VapC is a bacterial ribonuclease, the toxin of a toxin–antitoxin pair.

Target sequence: MIVVDTNVLVRLLVDDPGSGEQVRTARTRVKHAKQVFVPQVVQAETVWVLESAYGLDKTTIISILEHLARNQAFVLQHEASHQKALSAYRKGSADFADYLIWAQCEAAGHPLLTFDRRLARTAGVIGLGP

Starting minibinder, 81 residues: MKFGDFELDEFSVEELLQAVEFLKKNPDASAEDVLDFLLKNGAIFLSPRMFISMAKKGEEFVEEIKKIKDDEFEEAKKYLQ

Structure prediction before any mutation:
Amino acid sequence: MIVVDTNVLVRLLVDDPGSGEQVRTARTRVKHAKQVFVPQVVQAETVWVLESAYGLDKTTIISILEHLARNQAFVLQHEASHQKALSAYRKGSADFADYLIWAQCEAAGHPLLTFDRRLARTAGVIGLGP
Amino acid sequence: MKFGDFELDEFSVEELLQAVEFLKKNPDASAEDVLDFLLKNGAIFLSPRMFISMAKKGEEFVEEIKKIKDDEFEEAKKYLQ
């Protein structure tokens, strides 16, 4: 099993297998390792990179997150939190990283405070209005 | 290697051949059945573009697999040995 950082994971997910020696090297190492562990911070950062640097829309990002959850070759840190956050992300309009934070707070049994009105619509979240 | 609109490397070709073999054994399989098979077998190297296409347009993916001719299949297998 090998652990990937955000840049490696993004390069594996973006369709460009022949464009760079780094991508080919990464794919060779991942094939040898057979399983890829994805830290939860990498899950959050990957979504941000796909949105901001690659301009992917939300529907496409949801499909990528579903792939990571369903594929037996990927081992997600805190998989239950990933699935809960993904479910909320489909329904809401806050950032995916915010739903990961929310999922962690729910697992810990603690209320989440936010200034974000979009996130405040989530169950158990306390909105701090003006 | 080209497969429909997709450019494949040797790793993606291996996973594509698994899907072809699955369809030969399961000729009535749906696009979701093929996707589920690949994901349960830990298919990492199917092109990210193909994965996104399968999630959005699964029937097109299955139809592209069905278009692979026997001579193309045998030629691709040589790259895996």

The site was mostly helical, with nonpolar patches among charged side chains. The binder's first helix met target Arg24, Arg27 and Lys31, its second met Arg70, and its third lay against Leu13, Ile64, His67 and Phe74. All structures and binding changes described here are computed predictions, not experimental observations.

E7M/D36W was predicted to weaken binding greatly relative to the starting design. Binder Glu7 had grazed target Pro17, and Asp36 had formed a salt bridge with target Arg70. Tryptophan cannot supply that charge, a possible cause, although the design could not be placed reliably.

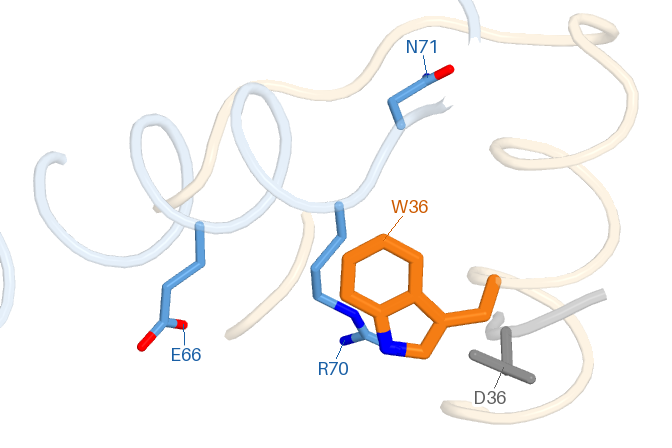
D36W overlaid on the earlier pose near Glu66, Arg70 and Asn71, with the old side chain gray, the new one orange and target residues blue. The close-ups each come from a single predicted structure, whose polar contacts are dashed; the discussion ignores those that don't recur across predictions.

Predicted affinity fell with E14R/L35F. Binder Glu14 had paired with target Lys31, which would probably repel an arginine, while Leu35 had made no lasting contact. The new pose was uncertain.

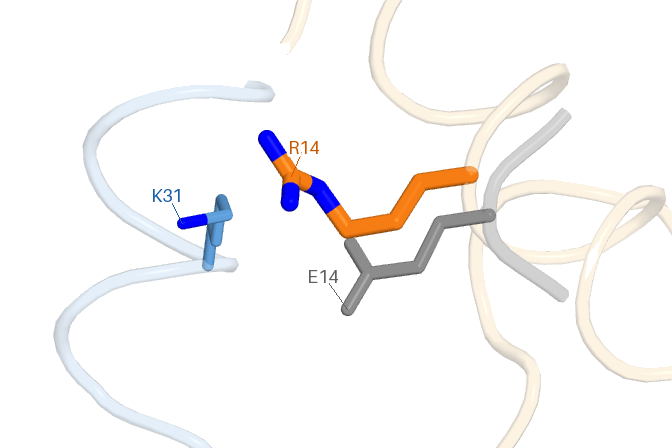
E14R beside target Lys31.

D9E/E32L brought a large predicted loss and no dependable pose. Binder Asp9 had formed a salt bridge with target Arg27, and Glu32 another with Arg70. Lengthening one acid and removing the other may have disturbed both pairs.

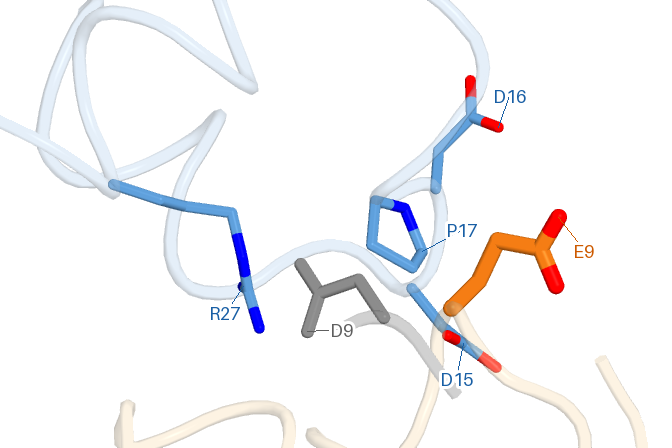
D9E overlaid on the earlier pose near target Asp15, Pro17 and Arg27.

S47G/P48A was predicted to strengthen binding and became the current lead. Binder Ala48 kept the proline's contact with target Leu13 and added His67, while Phe45 reached target Leu12. Position 47 shifted from grazing target Asp15 to grazing His67. The smaller residues may have let the third helix settle more comfortably.

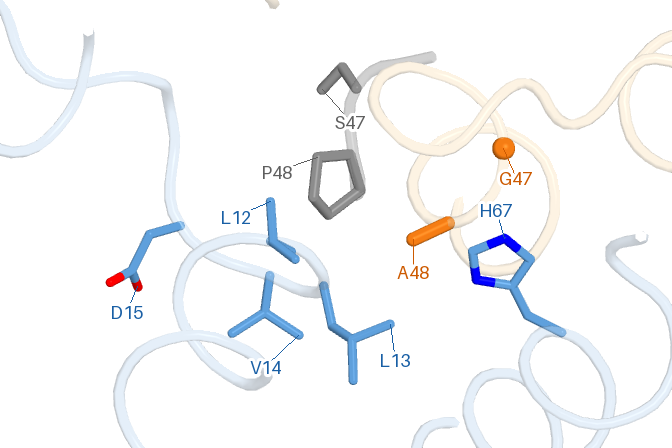
S47G/P48A near target Leu13, Asp15 and His67.

G42M/I52F scored far below the current lead. Binder Phe52 touched target Thr60 as well as Ile64, but Phe45 lost target Leu12 and Lys31, and Ala48 lost His67. Met42, like the glycine, only brushed the target. The added bulk may have displaced the third helix.

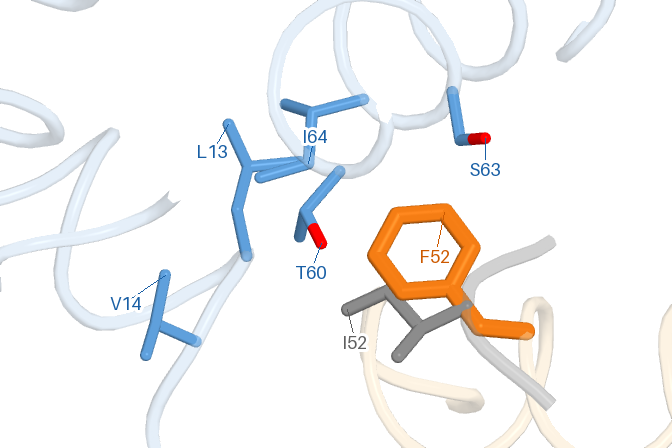
I52F near target Thr60, Ser63 and Ile64.

With F45Q/G47Y, predicted binding was much weaker, and the pose was unresolved. Binder Phe45 had rested against target Leu12, Arg27, Val30 and Lys31, a surface probably less suited to glutamine. Tyrosine may also have been too large where Gly47 had skirted target His67.

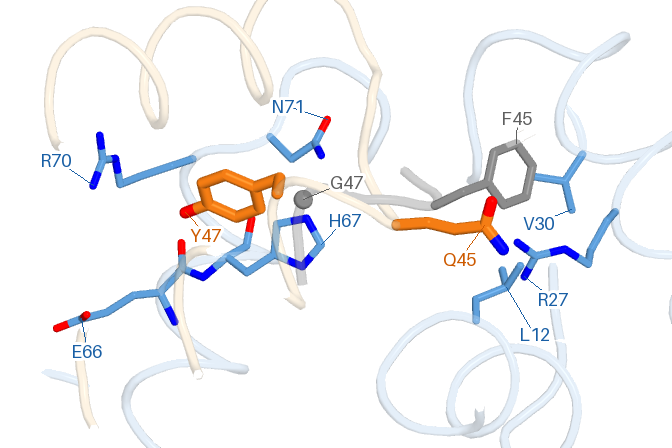
F45Q/G47Y overlaid on the earlier pose near target Leu12, Arg27, Val30 and His67.

A43L/E75K gave a predicted gain and was carried forward as the current lead. Binder Leu43 retained the backbone hydrogen bond to target Asn71, and position 75 had no stable contact before or after, so neither explained the gain directly. Elsewhere, binder Ile52 reached target Val14, and Ala55 settled against Thr59 and Thr60. The contacts of binder Ser12 with target Arg27 and Ala48 with His67 disappeared.

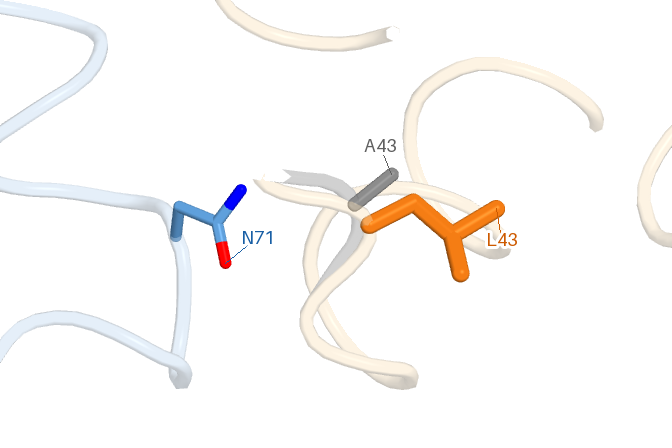
A43L beside target Asn71.

Predicted affinity fell sharply with L35I/A55K. Binder position 35 still only skimmed target Arg70. Lys55 formed a salt bridge with target Glu66 but gave up the alanine's fit against Thr59 and Thr60, apparently a poor exchange.

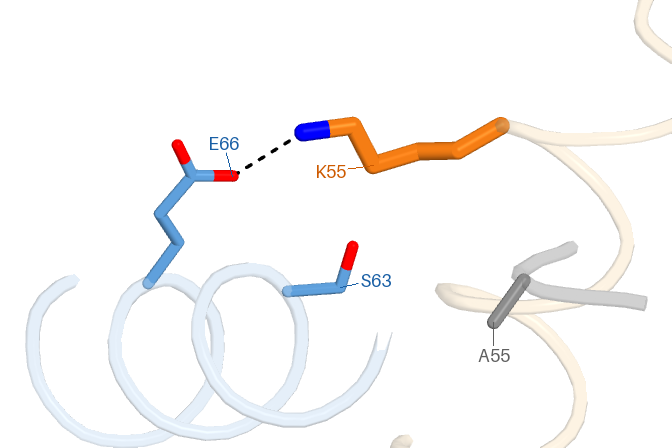
A55K near target Ser63 and Glu66, with the earlier binder overlaid on the new pose.

L43T/R49K was predicted to weaken binding substantially. Binder Thr43 kept the backbone bond to target Asn71, but Lys49 did not maintain the arginine's salt bridge, by then with target Asp16. Binder Ile52 also lost target Val14, and Ala55 lost Thr60. Arginine's longer reach and broader charged group may have mattered here.

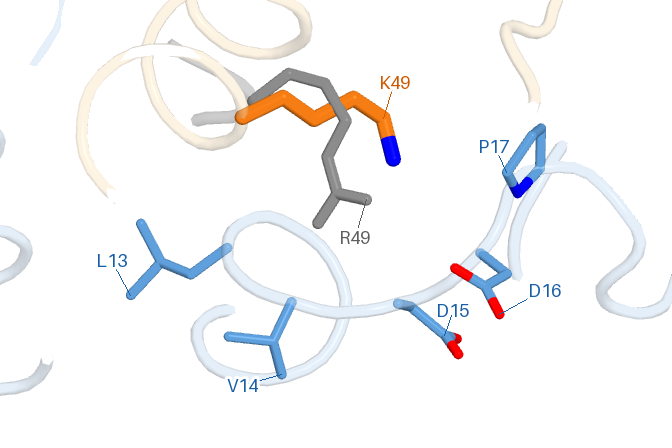
R49K near target Asp15, Asp16 and Pro17.

For F11S/F45P the predicted loss was large, with no trustworthy pose. Binder Phe11 had covered target Arg24, Arg27, Thr28 and Lys31, and Phe45 had lain against Arg27. Aromatic rings can pack along the nonpolar stems of basic side chains, and both rings were gone. Proline may also have distorted the helix.

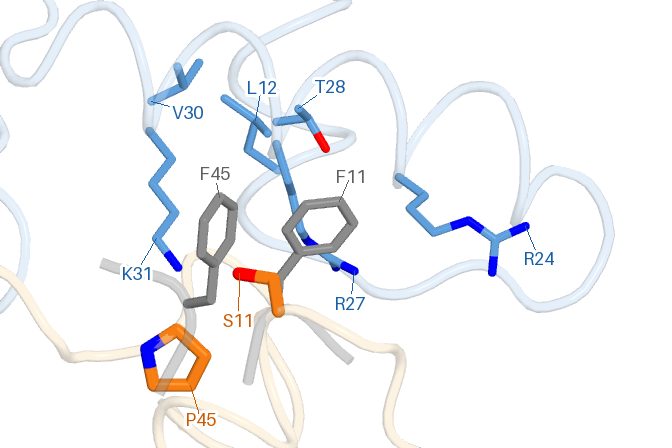
F11S/F45P near target Arg24, Arg27, Thr28 and Lys31.

K40M/A55Y scored below the current lead. Binder position 40 stayed in glancing contact with target Gln72. Tyr55 touched target Thr59 but no longer Thr60, suggesting that the ring fitted less well than a methyl group.

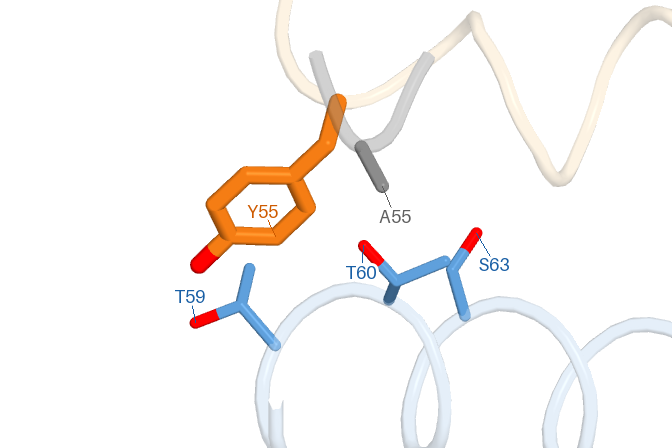
A55Y near target Thr59, Thr60 and Ser63.

Predicted binding was far weaker with F51L/A55I, and the binder's position was uncertain. Its Phe51 had lain across target Ser63, Glu66 and His67, with a backbone hydrogen bond to Ser63. Leucine offers less flat surface, and isoleucine may have crowded the target threonines beside position 55.

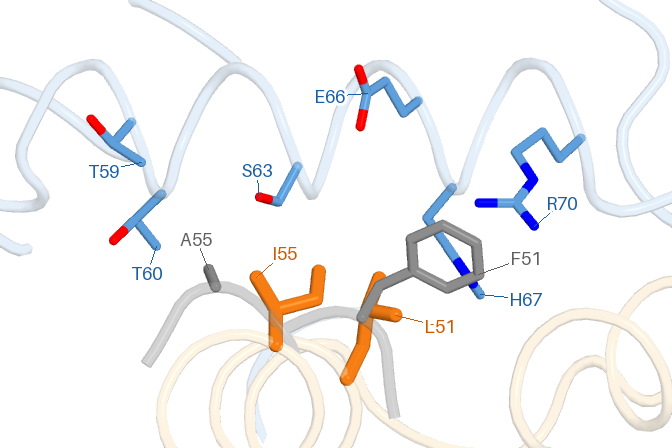
F51L/A55I near target Thr59, Thr60, Ser63 and His67.

Predicted affinity rose with L35I/L38A, which became the current lead. As before, these binder positions only brushed target Arg70 and Asn71, leaving the gain without a local explanation. Binder Arg49 switched its salt bridge from target Asp16 to Asp15 and also packed against it, while binder Asp9 came near that same negative charge. The presence of L35I here suggested that A55K had caused the earlier L35I/A55K loss.

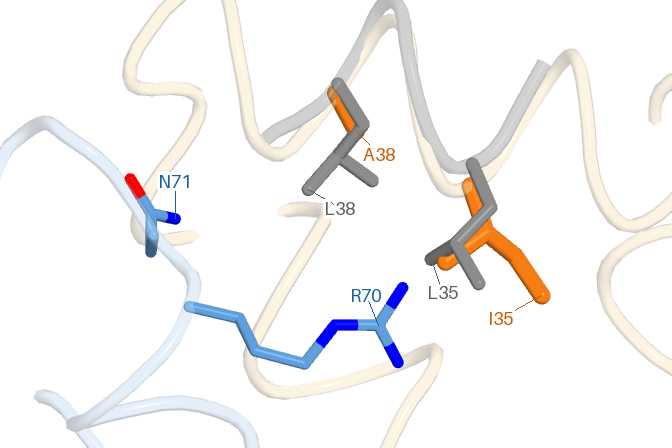
L35I/L38A near target Arg70 and Asn71.

I44V/F45Y produced a large predicted loss. The shorter binder Val44 kept target Phe74 but lost Ala73, and Tyr45 lay against target Pro17 instead of Arg27. Binder Asp9 replaced Phe11 against target Arg24. Even these conservative changes appeared to disturb the fit.

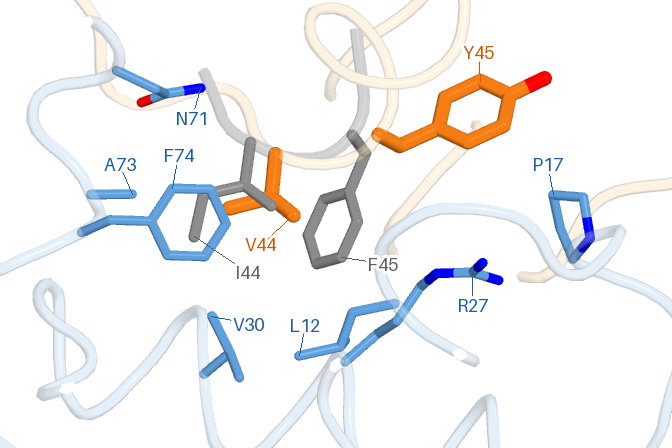
I44V/F45Y near target Pro17, Arg27, Ala73 and Phe74.

E32K/A55K scored well below the current lead. Binder position 32 had no lasting contact with either charge, and Lys55 lost target Thr59 and Thr60 without finding a partner. Binder Phe11 also left target Arg24. New polar contacts, from binder Ser12 to target Arg27 and Glu15 to Lys31, evidently did not compensate.

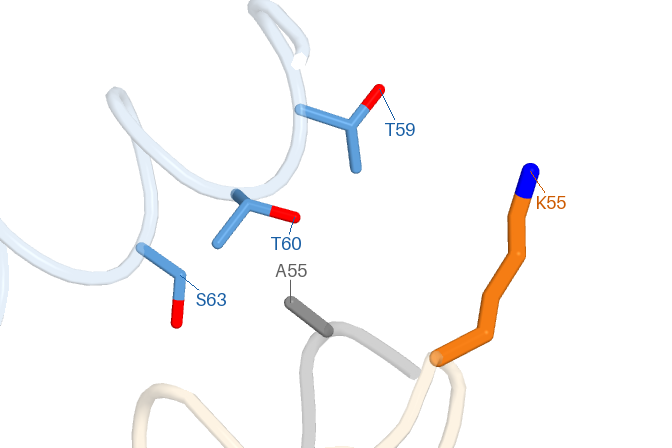
A55K near target Thr59, Thr60 and Ser63.

L8I/D9Q was predicted to weaken binding greatly and could not be positioned with confidence. Binder Leu8 had made no consistent contact. Glutamine removed Asp9's clash of charges with target Asp15, but also the charge that paired with Arg27, perhaps the greater cost.

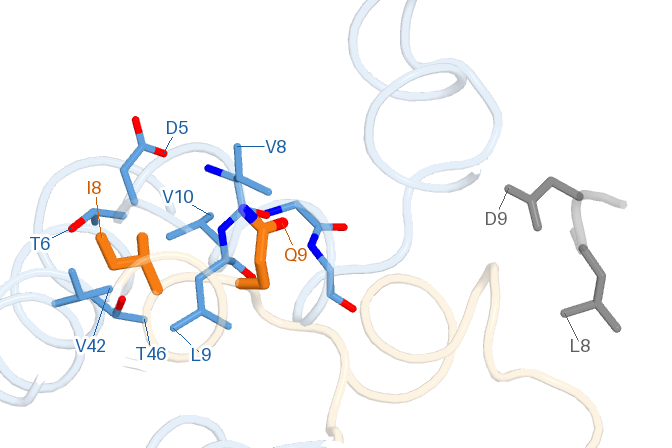
L8I/D9Q overlaid on the earlier pose, with target residues including Leu9, Arg11 and Leu12.

The best design overall combined S47G/P48A, A43L/E75K and L35I/L38A. Its predicted binding was far stronger than the starting design's, and its interface was modelled with confidence.

Final sequence: MKFGDFELDEFSVEELLQAVEFLKKNPDASAEDVIDFALKNGLIFLGARMFISMAKKGEEFVEEIKKIKDDEFEKAKKYLQ

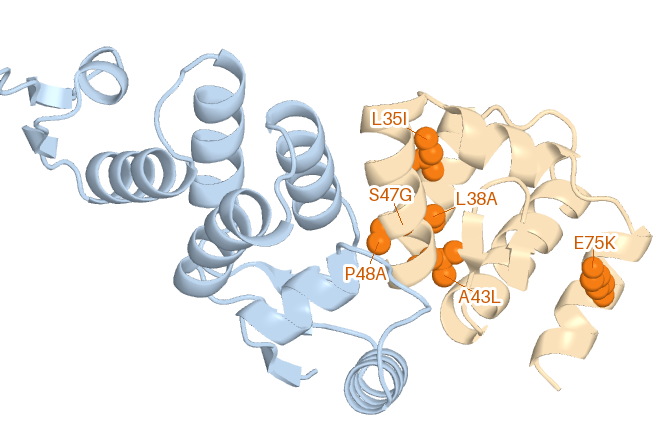
The final complex, with the target pale blue, the binder pale orange and side chains that differ from the start as orange spheres.

Because changes came in pairs, preferences at single positions remained inferences. The predictions favored binder acids facing the target's basic residues: Asp9 to Arg27, Glu10 to Arg24, Glu14 to Lys31 and Asp36 to Arg70. Binder Arg49 supplied the opposite charge for target Asp15, and Leu39 and Leu43 made backbone hydrogen bonds to target Gln72 and Asn71.

For packing, the predictions favored phenylalanine at binder positions 11 and 45, by target Arg27, and at 51, by His67. Isoleucine suited position 44 against target Ala73 and Phe74, and position 52 against Val14 and Ile64. Small residues suited 47, 48 and 55, with Ala48 on target Leu13 and Ala55 on Thr59 and Thr60. The changes to avoid were removing the paired charges, replacing the phenylalanines, and adding bulk at 47, 52 or 55.